The target was the central domain of an AAA ATPase from Bacteroidota: MNFKINSNRILFHGPAGGEKKQTVALLGKELGREVHQVELSKVISKYIGETEKNLKRLFAEAEEKGWILFFDEADALFGKRTEIKDAHDKYANQEVSCLLQLMDTHKGMVILATKKKSNIDTAFVRRFNSVLKF

The starting design was a 92-residue minibinder: DDELEKAIIKFLSQFVDTEDLEDKAIYFPIFMALVRKYIRENGDELSDEIKRFFKKHEREIDEIFKKLLKEKGDYDFLEYYKKFRKYIELVQ

Co-folded model of the target and the binder:
Amino acid sequence: MNFKINSNRILFHGPAGGEKKQTVALLGKELGREVHQVELSKVISKYIGETEKNLKRLFAEAEEKGWILFFDEADALFGKRTEIKDAHDKYANQEVSCLLQLMDTHKGMVILATKKKSNIDTAFVRRFNSVLKF
Amino acid sequence: DDELEKAIIKFLSQFVDTEDLEDKAIYFPIFMALVRKYIRENGDELSDEIKRFFKKHEREIDEIFKKLLKEKGDYDFLEYYKKFRKYIELVQ
Repeated sequence: MNFKINSNRILFHGPAGGEKKQTVALLGKELGREVHQVELSKVISKYIGETEKNLKRLFAEAEEKGWILFFDEADALFGKRTEIKDAHDKYANQEVSCLLQLMDTHKGMVILATKKKSNIDTAFVRRFNSVLKF
Repeated sequence: DDELEKAIIKFLSQFVDTEDLEDKAIYFPIFMALVRKYIRENGDELSDEIKRFFKKHEREIDEIFKKLLKEKGDYDFLEYYKKFRKYIELVQ
């Protein structure tokens, strides 16, 4: 399919399950782009400074190779502290701020998935060009 | 394949209802991929429910398609849409 999508920060929200991940895969196939799912546990490091370095490398590589970056379970990263109990969303504010800044300047496509839009901080939701319901 | 039918109608409905052309440009390849999957799995045929939904919104869908074609598409996009219309069995 030969047309350009200008939205490069896209939020998928809807019930847990494989539908969002499968849809990202279908979209990548239709656009002729590789989908790279981000495992944040592998990117986030306990060593000072390495997390920001790893994120910068990831985004630089994605832009160079034309990847779609897919962040499943965005609630864990950008979720509100309300209503969420026992959540493992305890990434340091510095890592989250770095990721947000990289997303804002990234020229490639980034897709985040969440179970509910209301679980995501309103200030963060505003950074997305498109918000799709599942 | 009740889930696939529901997904197609869901994304087609959102394609029609959203006001943002950039959102429509994202919805379009998604529901088209689901339609192709449906057709492959169901003997080159769409359900009556999908066809009814398309017929109900046919003018709107055609106008959105014209906008997408004008602003984002090319010759291959037009042929892709014609193939989709053939499966809907709408206006000759």

The binder's helix 2 lay across a largely hydrophobic patch formed by the target's M1, F3, I5, I10, L26, L27 and L132. Helix 1 met the target's C-terminal K133 and F134, and helix 4 its N-terminus. All structures were computed, and every gain, loss or tie in binding was a prediction rather than a measurement.

## Round 1

K6→R/D76→Q ranked level with the starting design, which remained the current lead. Neither lysine nor arginine at position 6 held a steady contact. Q76 gave up the aspartate's hydrogen bond to the target's N2, suggesting that this bond mattered little.

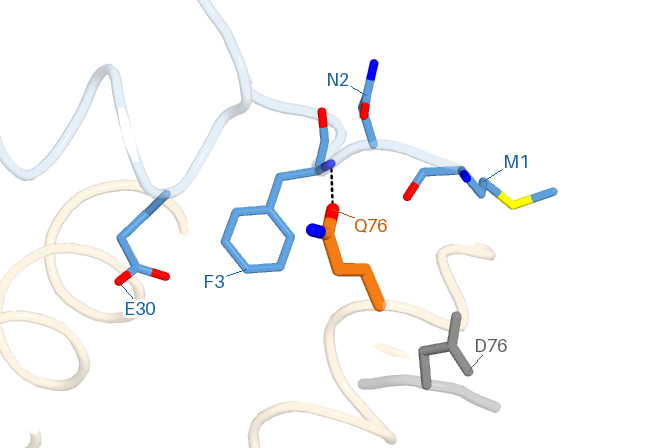
D76→Q near target M1, N2 and F3, with the old side chain gray, the new one orange and target residues blue. Throughout, dashed lines are the polar contacts of just the one model drawn; a bond that most other predictions lack is treated as absent in the text.

## Round 2

I26→T/A33→Y ranked far lower, with no reliable binding mode. I26 had nestled against the target's I5, I10 and L132, and A33 against its L26 and E30. Either a polar group in the former spot or a bulky ring in the latter could have been responsible.

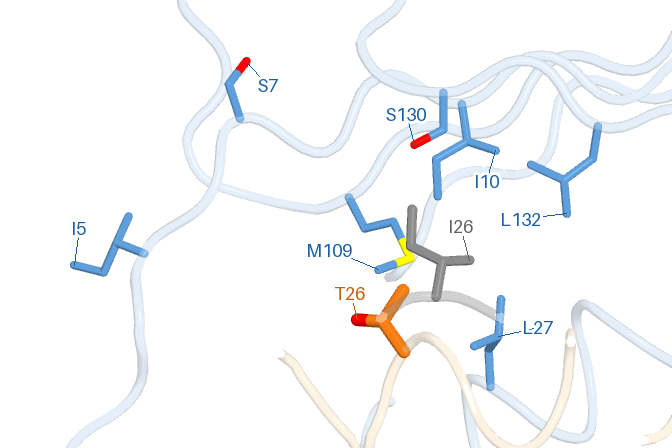
I26→T among target I5, I10 and L132.

## Round 3

D74→E/F77→I left the ranking essentially unchanged and was not kept. The longer E74 reached the target's K4, and I77 preserved the hydrophobic contact with its F3. An aromatic ring seemed dispensable at 77.

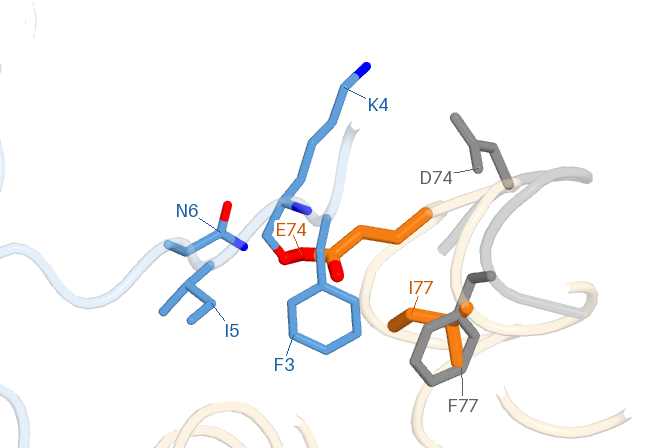
D74→E/F77→I near target F3 and K4, with the old binder laid onto the new pose.

## Round 4

E22→Q/D76→P ranked lower. Q22 traded hydrogen bonds with the target's N6 for contact with its F3, while P76 let go of its N2. The binder's K10 also lost a salt bridge to target E19. Proline may have disturbed helix 4, but the two effects were not separated.

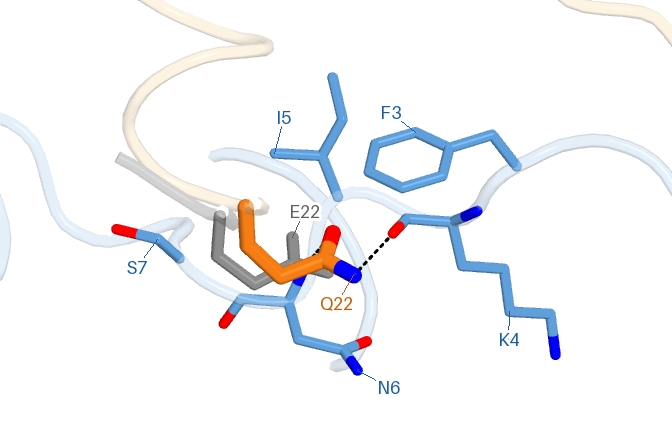
E22→Q near target F3 and N6, with the old binder laid onto the new pose.

## Round 5

F11→N/I26→A roughly tied with the current lead, which stayed. N11 lost the target's F134, and A26 retained only its L132. New hydrogen bonds from the binder's E22 and D23 to target S130 and V131 may have compensated, although others were lost.

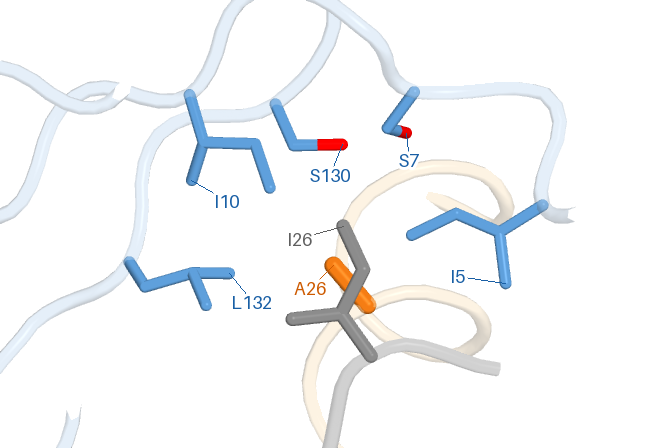
I26→A beside target I5, I10 and L132.

## Round 6

With A7→N/I26→Y the design ranked far lower and could not be placed with confidence. A7 had only grazed the target's E19. Tyrosine may have overfilled the hydrophobic space around 26, though asparagine, a poor helix former, could also have hurt.

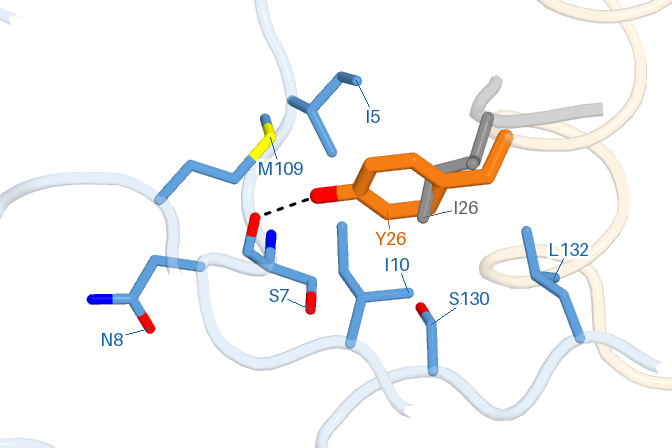
I26→Y near target I5, I10, M109 and L132.

## Round 7

K72→F/F77→L ranked lower. F72 remained at the fringe of the target's F3 and K4, and L77 still met its F3. These nearly unchanged contacts did not explain the drop.

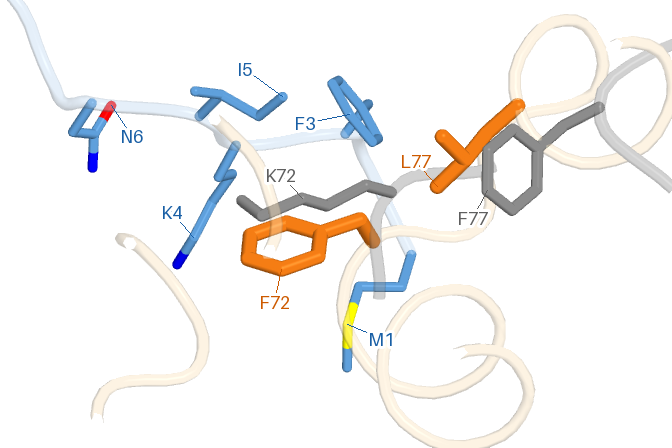
K72→F/F77→L beside target F3 and K4.

## Round 8

D23→Y/F77→E fell far down the ranking, yielding no dependable complex. D23 had hydrogen-bonded to the target's S130, and F77 had covered its F3. Both a large ring in that loop and a charge against phenylalanine were plausible liabilities.

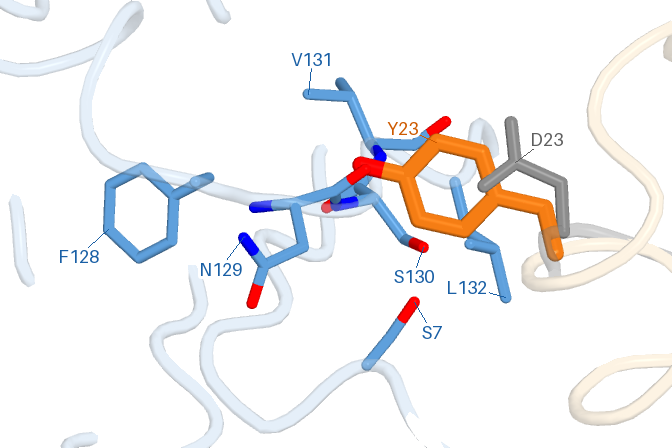
D23→Y near target S130, V131 and L132, with the variant laid onto the earlier design's pose.

## Round 9

D20→T/D23→N ranked higher and became the current lead. T20 had no stable partner, but N23 exchanged the aspartate's bond to target S130 for one to the backbone of target V131, and touched L132 beside it. An amide can both donate and accept hydrogen bonds, which may have suited this strand. The binder's E22 and Y80 also gained hydrogen bonds, to target S130 and E30.

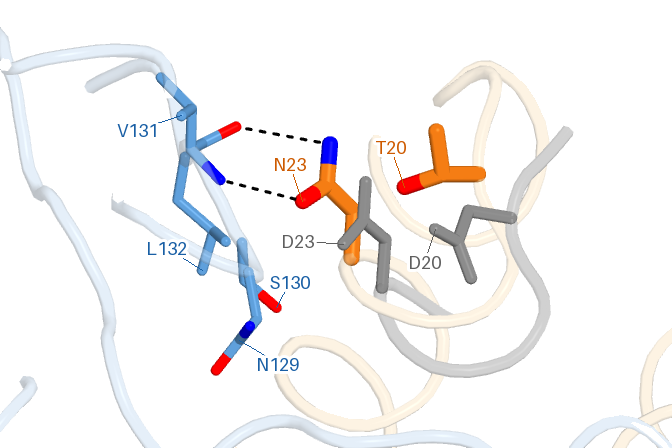
D20→T/D23→N along target N129, S130, V131 and L132.

## Round 10

L68→F/E71→L ranked far below the new lead, and its placement was uncertain. In helix 3, E71 had rested on the target's I5, which L68 only brushed. Leucine should have suited that partner, so the contacts offered little explanation.

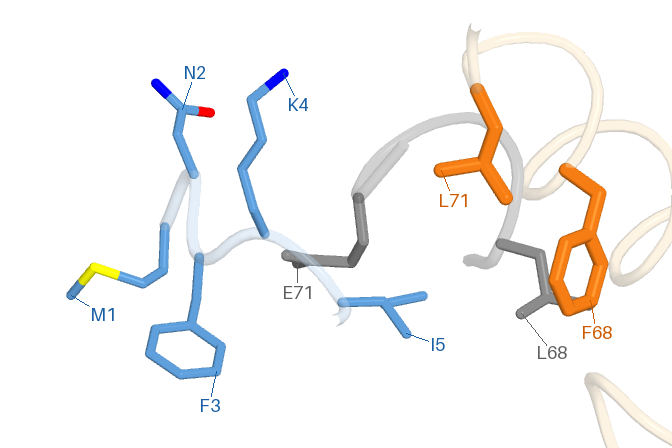
L68→F/E71→L near target F3 and I5, with the variant laid onto the earlier design's pose.

## Round 11

M32→I/L34→I ranked far lower, without a convincing docked structure. M32 had skimmed the target's E30, and L34 had leaned on its L26. Adding β-branched side chains may have strained helix 2 despite preserving its hydrophobicity.

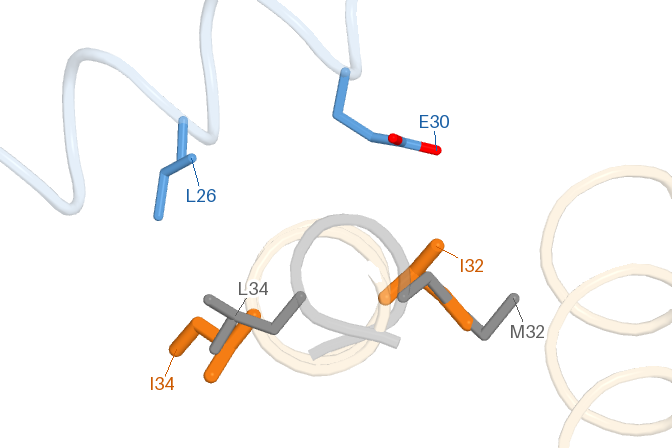
M32→I/L34→I beside target L26 and E30.

## Round 12

F11→S/P29→F ranked lower. S11 lost the target's F134. Where proline had touched target L27, F29 also reached M1, F3, I5, E30 and L31, but the binder shifted and its I26 left target I10. Since removing F11 had been tolerated in round 5, the bulk at 29 was the likelier culprit.

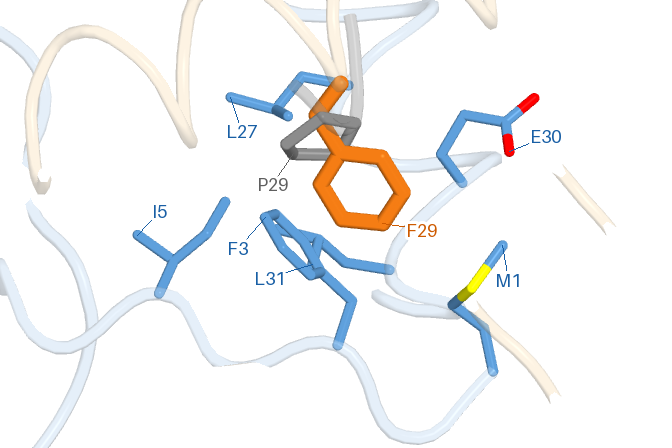
P29→F among target M1, F3, I5, L27, E30 and L31.

## Round 13

A33→M/D74→Y ranked far lower, and no trustworthy pose emerged. A33 had sat against the target's L26 and E30, whereas D74 was peripheral. As in round 2, enlarging 33 may have crowded the target helix, but again a second mutation clouded the inference.

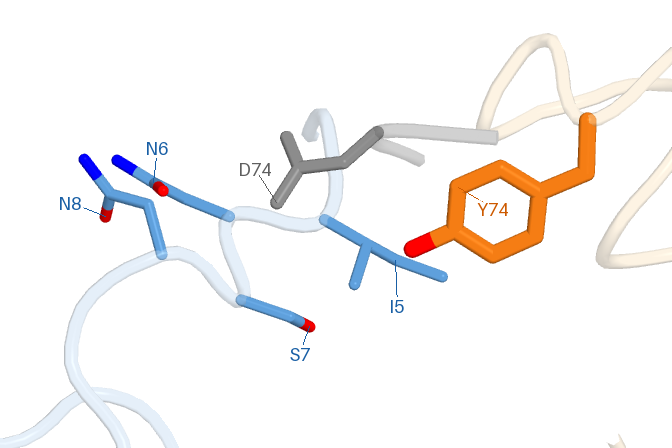
D74→Y near target N6, S7 and N8, with the variant laid onto the earlier design's pose.

## Round 14

A7→L/K72→L ranked higher and took over as the current lead. L7 reached the target's F134, which alanine had not, while L72 made no lasting contact. The binder shifted, bringing its F11 onto target L132 and its Q14 closer against target K133. This fuller packing along helix 1 may have outweighed losing the K10 salt bridge and the loop's bonds from E22 and N23.

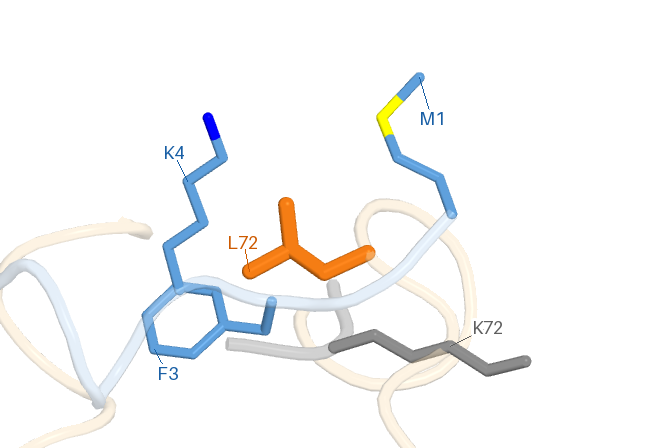
K72→L near target M1, F3 and K4.

## Round 15

For A33→I/D74→S the ranking was far lower. I33 extended alanine's contact with target L26 to F3, L27 and E30, while S74 lost a faint contact with the target's N-terminus. At the same time, the binder's Q14 came away from target K133. The larger side chain may have acted as a wedge.

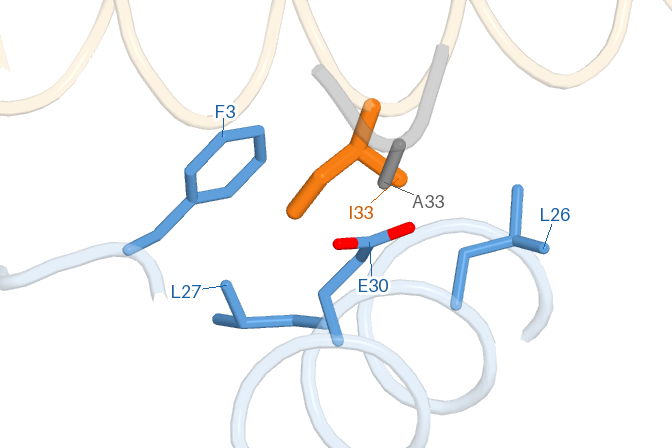
A33→I against target F3, L26, L27 and E30.

## Round 16

L4→V/D74→S ranked higher and was carried forward. Neither V4 nor S74 engaged the target steadily, so direct contacts did not account for the gain. The presence of S74 here did, however, point to I33 as the problem in round 15.

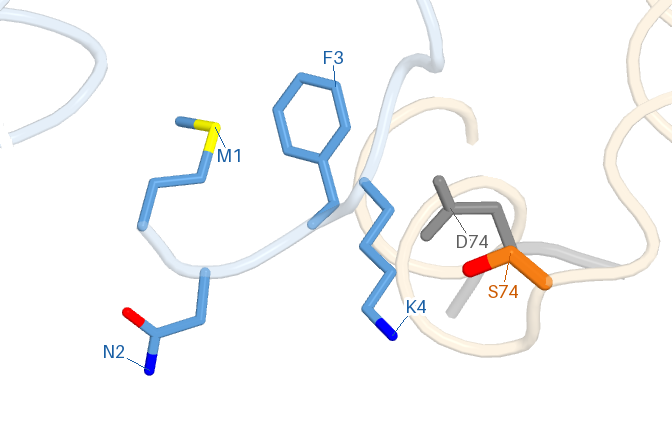
D74→S near target M1, N2, F3 and K4.

## The final design

The best design carried L4→V/A7→L/D20→T/D23→N/K72→L/D74→S and ranked far higher than the start, with a confidently predicted interface: DDEVEKLIIKFLSQFVDTETLENKAIYFPIFMALVRKYIRENGDELSDEIKRFFKKHEREIDEIFKKLLKELGSYDFLEYYKKFRKYIELVQ

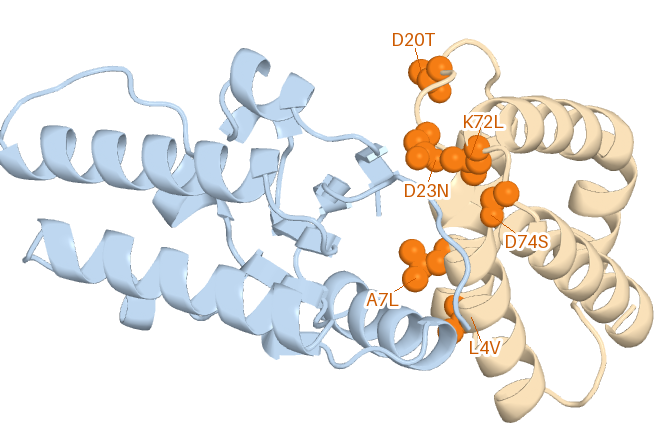
The final complex, with the target pale blue, the binder pale orange and side chains that differ from the start shown as orange spheres.

## What this target wants

The predictions favored a closely fitting, largely hydrophobic helix 2. In the final model, the binder's I26 met target I5, I10, L27 and M109, its Y27 covered target L132, and its P29 and I30 lay against target L27. Small side chains suited 29 and especially 33, facing target L26. At the edge, binder R36 formed a salt bridge with target E30.

On either side, the models favored hydrophobic cover. The binder's L7 and F11 lay over target F134, though F11 was not essential, and its F77 and Y80 lay over target F3. Binder K10 and Q14 hydrogen-bonded to the target's C-terminal backbone, and a compact polar residue at 23 suited the strand around target S130.

Designs ranked lower with bulk at 29 or 33, tyrosine at 23, threonine or tyrosine at 26, isoleucines at both 32 and 34, proline at 76 or glutamate at 77. Because mutations came in pairs, most of these warnings remained tentative, and the best supported was to keep alanine at 33.